Designing a minibinder against Fas apoptotic inhibitory molecule 1

The binder covers a patch of strands and adjoining loops on Fas apoptotic inhibitory molecule 1, where phenylalanines and a methionine lie among threonines, serines and charged side chains. The starting design, a helical minibinder of 73 residues, meets this surface with its first and third helices.

Target sequence: MTDKQDIVAHWSVPVHDRIYEIEFEHGTASGKRVIRVDGKEILRRNWMFSLVGKEIFDIGKFKCVINVEALGTFLYEYTLEVNGKSYEKFREEVAKKLKSWTTILDGQETRICLDKGTMDIWVNGQKMNTAGEFLEDGTKTHFEIGRNVCYVKATSSGNKKLGFIYQLYINNNEIITSDK

Starting binder sequence: QSEAEREERARLKRQIERAEALAERYGNSAKAQYYLALMRKYFEENNTVLLKKQFKEFHREIVKAMRKAEEAQ

Modelled complex:
């Protein structure tokens, strides 16, 4: 049904409880516009007089704007704003505030998200009860997922570029996310 | 009092001592000092519910101070 050739932009918007995946379709002749969030179509315009402009929509509590600007004949630029900020600026701010891990736990894909400003922990959208433990050079934030005993260890790296190090442990095994 | 209760109280006392050391090392804001004072008060009163609440508040403040100290260097 969906023609993937018409998908012209994709954005990942991570927040505490989930990652929203936004897809945008644009017809350069018809002015067709389709917005999908996590694969679900939330807006469709099959024909538009104007081939450029803005589409305003919400994801959760975030107000989003997709901008379509002409760069030339049949050449367009597609940008996203989240709560009035460019997508890039929003992502920078999120990276300063959140750290997340994804793992398989008890047969289920599990996202664990730390708010660096509050030390609150979210597990698949549920805010967890936590308990702090103080160390000589850092802290631990303890929580449970079912019968699994978990903590996030926050310590100084001693390196300005690396800043603070956050390490997730589940049942005393460190969870390491490996990017290629 | 039970052995488990004595062990937990000793553990809580050690935690307060570590919290004080962190504040001294990384910066002792007015908010951090306020929560430390409440932690000491509720420890002496054996009010573990309120003590643990102050642990959480102090934790948030001390992490901010530690991050700021790291960025300033």
């Amino acid at each position: 049904m969906t023609d993937k050739q018409d998908i012209v932009a994709h954005w990942s918007v991570p927040v505490h409880d989930r990652i929203y995946e936004i897809e945008f379709e644009h017809g350069t002749a018809s002015g067709k516009r389709v917005i999908r969030v996590d694969g679900k179509e939330i807006l469709r315009r099959n024909w538009m007089f104007s081939l450029v402009g803005k589409e305003i929509f919400d994801i959760g509590k975030f107000k989003c704007v997709i901008n379509v600007e002409a760069l030339g004949t049949f050449l367009y630029e597609y940008t996203l704003e989240v709560n009035g900020k460019s997508y890039e600026k929003f992502r920078e701010e999120v990276a300063k505030k959140l750290k997340s891990w994804t793992t398989i736990l008890d047969g289920q894909e599990t996202r664990i998200c730390l708010d660096k400003g509050t030390m609150d922990i979210w597990v698949n959208g549920q805010k967890m009860n936590t308990a702090g433990e103080f160390l000589e050079d850092g802290t631990k934030t303890h929580f449970e997922i079912g019968r699994n005993v978990c903590y996030v260890k926050a310590t100084s790296s001693g390196n300005k570029k690396l800043g603070f190090i956050y390490q997730l442990y589940i049942n005393n095994n460190e969870i390491i996310t490996s990017d290629k | 009092q039970s052995e488990a209760e004595r062990e937990e109280r000793a553990r809580l006392k050690r935690q307060i001592e570590r919290a004080e050391a962190l504040a001294e090392r990384y910066g002792n804001s007015a908010k951090a000092q306020y929560y430390l004072a409440l932690m000491r008060k509720y420890f002496e009163e054996n009010n573990t519910v309120l003590l643990k609440k102050q642990f959480k508040e102090f934790h948030r403040e001390i992490v901010k101070a530690m991050r700021k100290a790291e960025e300033a260097q």

All structures and binding outcomes here are computed predictions, not laboratory measurements.

Each step makes one or more swaps in the parent, meaning the best design so far. Residues numbered up to 73 below belong to the binder, and those with higher numbers belong to the target.

1. Problem: Comment on whether p.Phe58Asp favours or disfavours binding to the target. Solution: It is predicted to disfavour binding. Phe58, in helix 3, packs against target Phe134, which aspartate hardly reaches. Ile62 picks up contact with that ring, but apparently cannot make up for a short, charged side chain replacing an aromatic one. The parent stays.

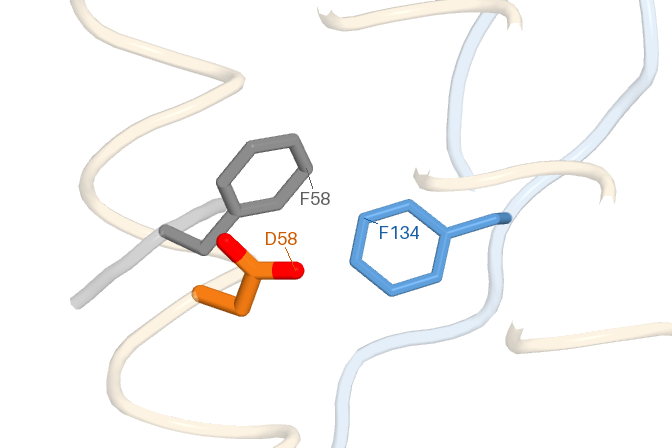
The p.Phe58Asp swap beside target Phe134, with the old side chain gray, the new one orange and the target blue. Only one of the repeated predictions is pictured each time, with dashes for its possible hydrogen bonds; some don't hold up in repeat predictions, and the text doesn't count them.

2. Problem: Would the p.Ser2Thr variant bind the target less well than the parent? Solution: No, it is expected to bind about as well. Position 2 lies in a loop at the start of the binder, where neither serine nor threonine keeps a lasting contact with the target. The swap is not carried forward.

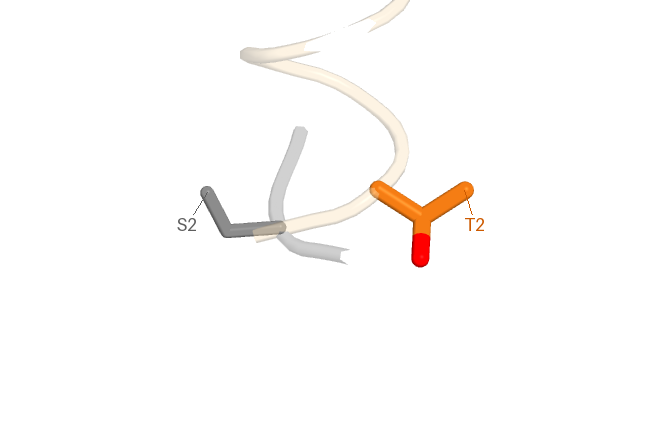
The p.Ser2Thr swap, with no target residue near enough to draw.

3. Problem: Is the variant with p.Gln15Arg and p.Gln73Asp a poorer binder than the parent? Solution: Yes, it is predicted to be far poorer. Gln15, in helix 1, lies against target Glu133 and Phe134 and hydrogen-bonds to the Phe134 backbone. Arginine still touches Phe134 but bonds to the Gly132 backbone instead. At the binder's tail, Asp73 keeps a backbone hydrogen bond to target Lys160 but loses the packing against it. Either swap could be responsible, and both are dropped.

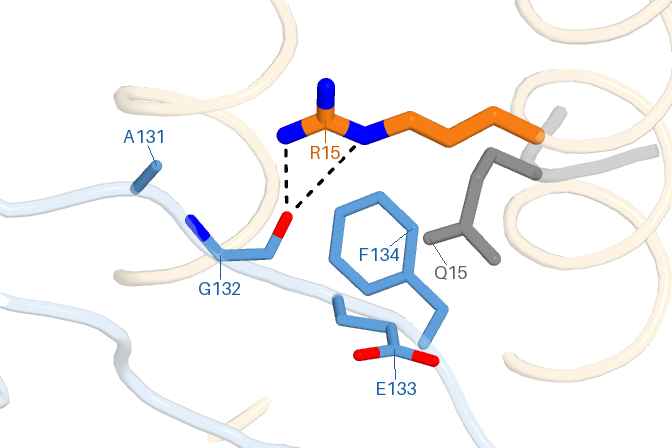
The p.Gln15Arg swap beside target Ala131, Gly132, Glu133 and Phe134.

4. Problem: Does p.Leu22His reduce binding to the target? Solution: Yes, it greatly reduces predicted binding. Leu22, in helix 1, rests on target Phe134. Histidine keeps that contact, reaches Asp137 and Gly138, and hydrogen-bonds to the backbones of Leu135 and Gly138, while Gln15 slips off Glu133. The added contacts do not explain the result, though burying a polar ring may cost more than its bonds repay. Leucine stays.

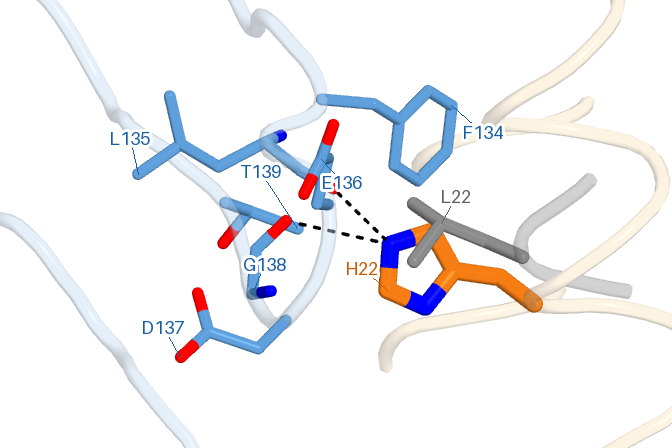
The p.Leu22His swap beside the target stretch from Phe134 to Thr139.

5. Problem: Say what p.Arg60Phe does to the interaction with the target. Solution: It loosens the modelled interaction. Arg60, in helix 3, lies against target Thr118, hydrogen-bonds to its backbone and forms a salt bridge with Asp120. Phenylalanine can make neither polar link and only grazes Thr118, which probably accounts for the loss. The parent is kept.

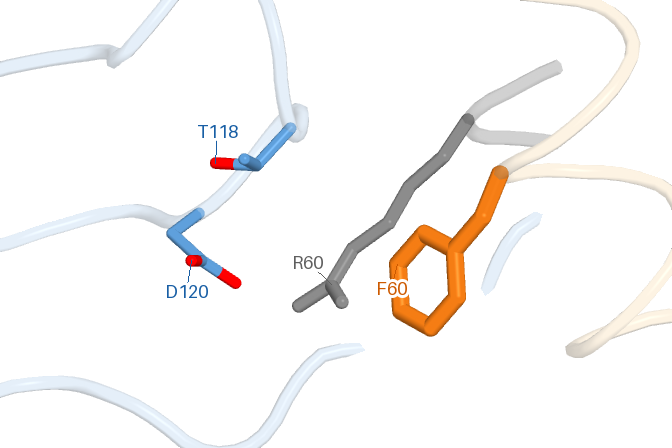
The p.Arg60Phe swap with target Thr118 and Asp120.

6. Problem: Does p.Arg18His impair binding to the target? Solution: No, predicted binding is left about intact. Like arginine, histidine at this helix 1 position touches target Phe134 and hydrogen-bonds to its backbone, and it also meets Leu135 and Glu136. Added packing here and elsewhere may offset the loss of the His59 bond to Thr139 and the Arg60 salt bridge. With no clear gain, Arg18 stays.

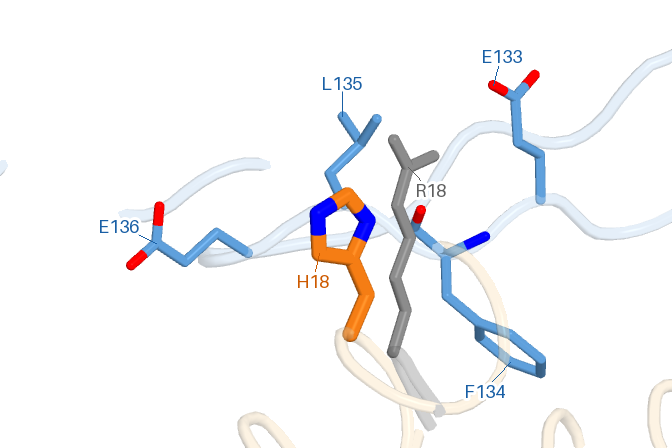
The p.Arg18His swap with target Glu133, Phe134, Leu135 and Glu136.

7. Problem: Comment on whether p.Val63Lys favours or disfavours binding. Solution: It disfavours binding in the prediction. Both side chains reach target Met119 from helix 3, but with lysine present, His59 loses its contact with Met119 and its hydrogen bond to Thr139. A long, charged side chain may unsettle this neighbourhood, despite new contacts farther away. Valine is retained.

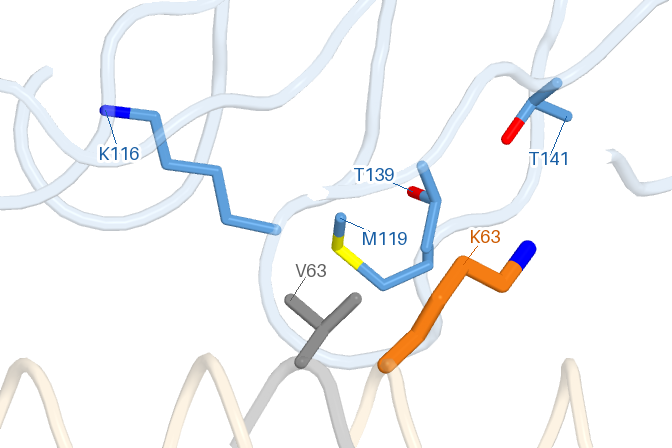
The p.Val63Lys swap among target Lys116, Met119, Thr139 and Thr141.

8. Problem: Would the variant with p.Arg18Glu and p.Leu22Phe bind less well than the parent? Solution: Yes, it is expected to bind far less well. Arg18 and Leu22 both lie against target Phe134, whereas the variant cannot be placed reliably on the target. Glutamate may be repelled by nearby acidic residues, and phenylalanine may be too bulky, but their effects cannot be separated. Neither is kept.

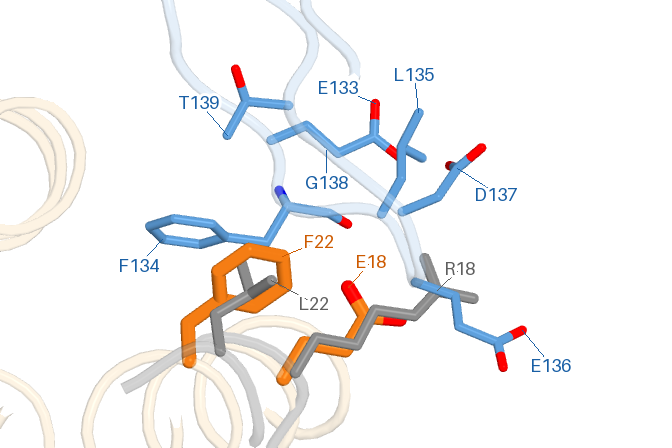
The p.Arg18Glu and p.Leu22Phe swaps along the target stretch from Glu133 to Thr139.

9. Problem: Is the p.Phe58Lys variant a poorer binder than the parent? Solution: Yes, it is modelled as a poorer binder. Lysine still lies against target Phe134, and Ile62 joins in, but a flexible chain with a charged tip is probably a weak substitute for a flat, nonpolar ring. Either sign of charge has now fared worse here, and Phe58 remains.

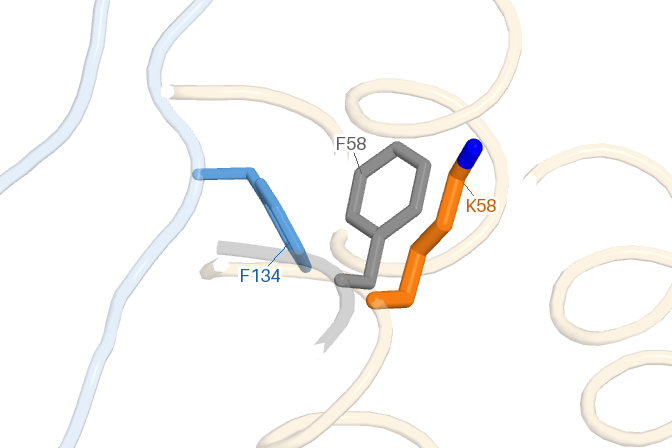
The p.Phe58Lys swap next to target Phe134.

10. Problem: Do p.Ala19Arg and p.Phe55Asp together reduce binding? Solution: Yes, predicted binding falls sharply. Ala19 in helix 1 and Phe55 in helix 3 both contact target Phe134. The variant has no dependable bound arrangement, so its contacts are unknown. Bringing charges into the nonpolar surroundings of that ring is a plausible cause, though neither swap is tested alone. The parent stands.

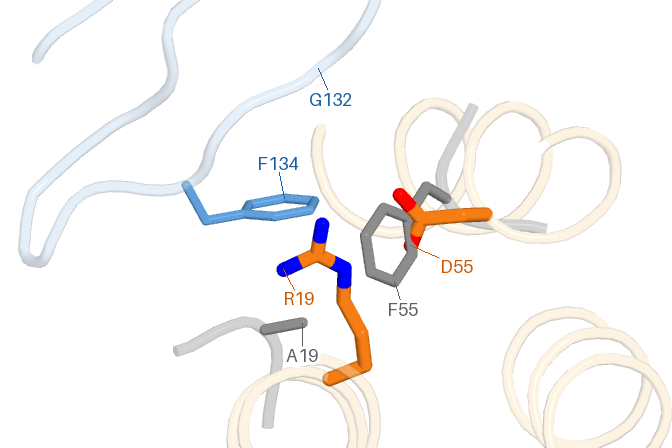
The p.Ala19Arg and p.Phe55Asp swaps with target Gly132 and Phe134.

11. Problem: Say what p.Gln15Met with p.Phe55His does to the interaction. Solution: The pair greatly loosens the computed interaction, leaving the binder's placement uncertain. Methionine cannot reproduce the hydrogen bond from Gln15 to the target Phe134 backbone, and histidine is smaller and more polar than the Phe55 ring that rests on the same residue. Either or both could matter, and both are discarded.

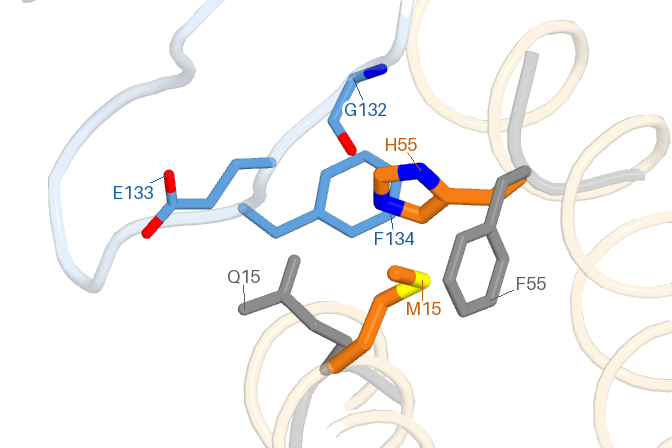
The p.Gln15Met and p.Phe55His swaps, laid onto the parent's pose, with target Gly132, Glu133 and Phe134.

12. Problem: Do p.Arg18Phe and p.His59Asn together impair binding? Solution: Yes, predicted binding is severely impaired. In the parent, Arg18 bonds to the target Phe134 backbone, while His59, in helix 3, touches Met119, Phe134 and Thr139 and hydrogen-bonds to the last. No trustworthy complex emerges for the variant. A phenylalanine side chain cannot supply the bond that Arg18 makes, but this step alone cannot assign the blame. The pair is dropped.

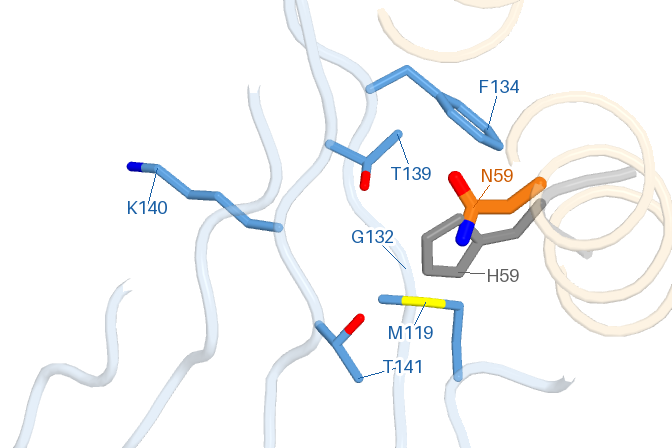
The p.His59Asn swap, laid onto the parent's pose, near target Met119, Phe134, Thr139 and Thr141.

13. Problem: Comment on whether p.Phe58Tyr with p.Ile62Val favours or disfavours binding. Solution: The pair is predicted to disfavour binding. Tyrosine preserves the packing against target Phe134, and Val62, a turn along helix 3, settles against a ring that isoleucine only brushes. These contacts do not explain the decline, although the added hydroxyl could be awkward in a nonpolar site. The parent is unchanged.

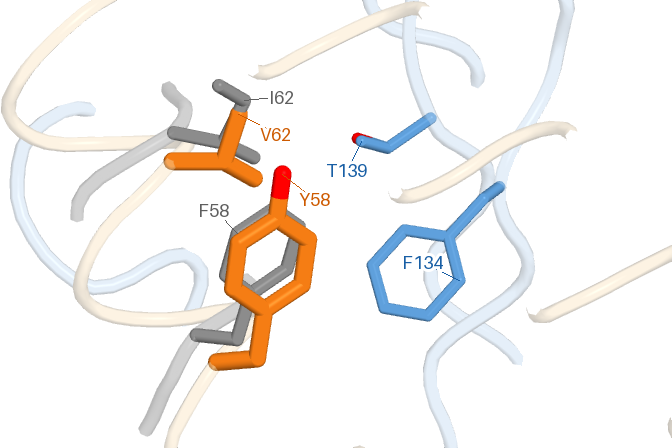
The p.Phe58Tyr and p.Ile62Val swaps with target Phe134 and Thr139.

14. Problem: Would the variant with p.Arg25Lys and p.Tyr26Phe bind less well than the parent? Solution: No, it is expected to bind better. Lys25, at the end of helix 1, preserves the salt bridge that arginine makes with target Asp137. In the following loop, Tyr26 skims Asp137 and Ser156, whereas phenylalanine has no persistent target contact. The contacts offer no clear reason for the gain, and neither swap can take sole credit. This variant becomes the parent.

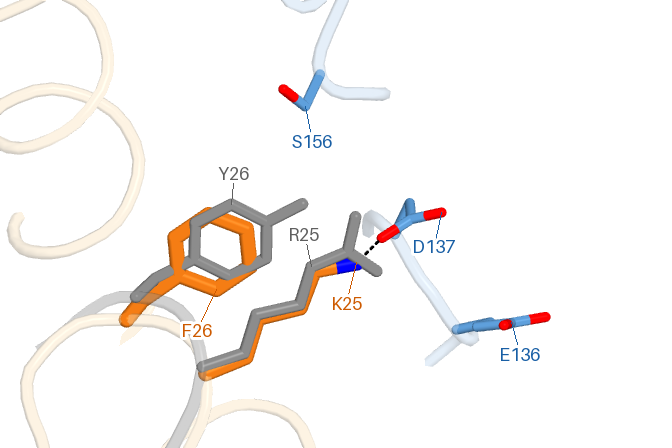
The p.Arg25Lys and p.Tyr26Phe swaps with target Glu136, Asp137 and Ser156.

15. Problem: Is the p.Lys25Met variant a poorer binder than the parent? Solution: Yes, it is computed to be poorer. Methionine is long but uncharged, so it gives up the salt bridge to target Asp137 and makes only a glancing contact with Glu136. His59 and Arg60 also lose polar links. The positive charge shared by lysine and arginine appears useful here, and Lys25 stays.

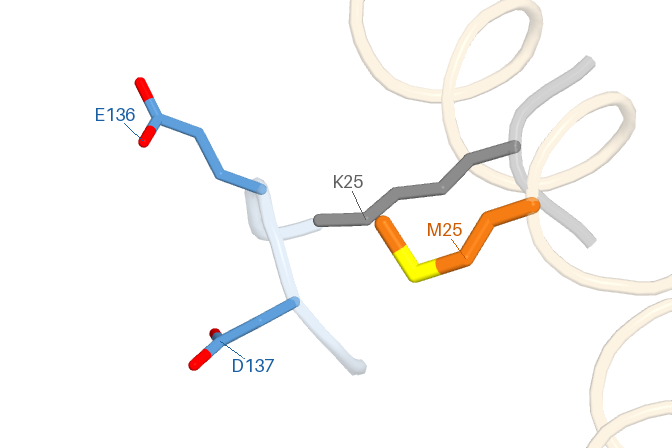
The p.Lys25Met swap beside target Glu136 and Asp137.

16. Problem: Does p.His59Asn alone reduce binding? Solution: No, it increases predicted binding. Asparagine gives up histidine's packing against target Met119 and Phe134, but keeps the hydrogen bond to Thr139 and adds another to Thr141. Met39, in helix 2, now reaches Phe134 and Arg67 bonds to Tyr166, although the Arg60 salt bridge is lost. The small amide seems well suited to the threonine hydroxyls. This suggests that the loss in step 12 comes from p.Arg18Phe or the combination, though the parent there is different. The swap is carried forward.

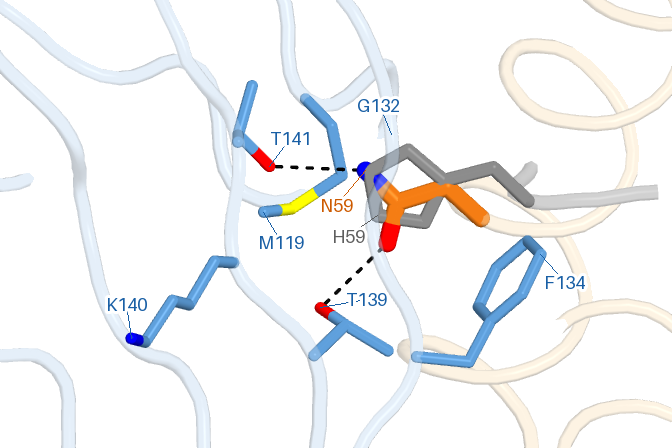
The p.His59Asn swap among target Met119, Phe134, Thr139 and Thr141.

17. Problem: Say what p.Leu22Lys does to the interaction. Solution: It loosens the modelled interaction drastically. In this parent Leu22 nestles against target Phe134 and Asp137, and with lysine no convincing placement is found. Even with an acidic residue close by, the position seems to need a nonpolar side chain that fits, as step 4 also suggests. Leucine is kept.

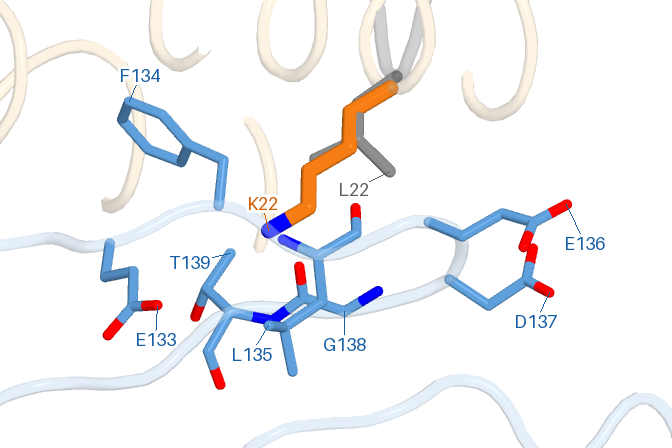
The p.Leu22Lys swap, laid onto the parent's pose, along the target stretch from Glu133 to Thr139.

18. Problem: Do p.Ala19Arg and p.Phe58Met together impair binding? Solution: Yes, predicted binding is heavily impaired. Ala19 and Phe58 both press on target Phe134, and the variant's position is too uncertain for contacts to be read. Arginine at position 19 also appears in step 10, so it may crowd the site, but it is never tried alone and losing the Phe58 ring could contribute. The parent stays.

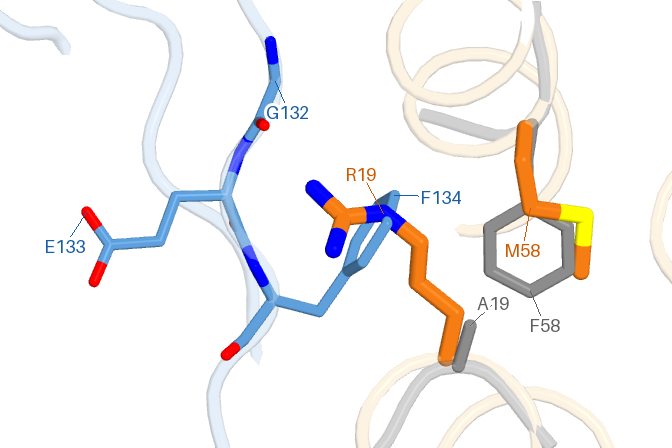
The p.Ala19Arg and p.Phe58Met swaps, laid onto the parent's pose, with target Gly132, Glu133 and Phe134.

The best design overall comes from step 16 and carries p.Arg25Lys, p.Tyr26Phe and p.His59Asn. It is predicted to bind far better than the starting design, and its interface is modelled with confidence.

Final binder sequence: QSEAEREERARLKRQIERAEALAEKFGNSAKAQYYLALMRKYFEENNTVLLKKQFKEFNREIVKAMRKAEEAQ

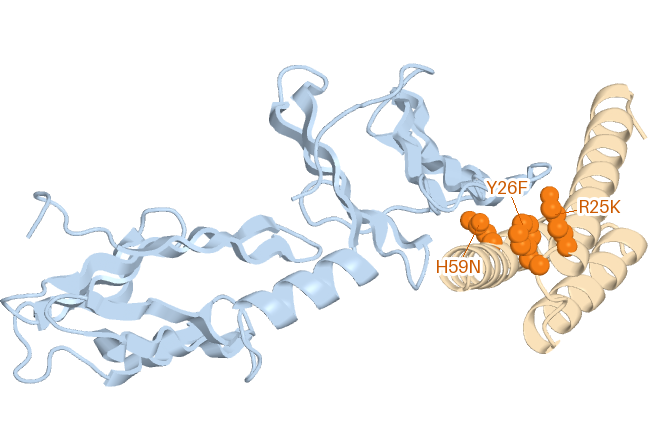
The whole final complex, with the target pale blue, the binder pale orange and the side chains that differ from the start as orange spheres.

The predictions favour a binder that surrounds target Phe134 with nonpolar side chains: a small Ala19, an aliphatic Leu22 and aromatic Phe55 and Phe58, joined by Met39. The evidence is most direct for positions 22 and 58, since 19 and 55 change only alongside other swaps. At the rim, they favour hydrogen bonds to the Phe134 backbone, from glutamine at 15 and from arginine or histidine at 18.

Around this centre, the predictions favour a positive charge at 25 facing target Asp137, with lysine and the neighbouring Phe26 doing best as a pair. Along helix 3 they favour a small amide at 59 for Thr139 and Thr141, arginine over phenylalanine at 60 beside Thr118, and compact valine over lysine at 63 on Met119. Binder Met66, Arg67 and Glu70 extend the modelled interface around target Phe164, though no step tests them. The changes to avoid are putting charged or polar groups into the lining around Phe134, stripping the charge from 25 or 60, and adding hydrogen bonds at the expense of a good nonpolar fit.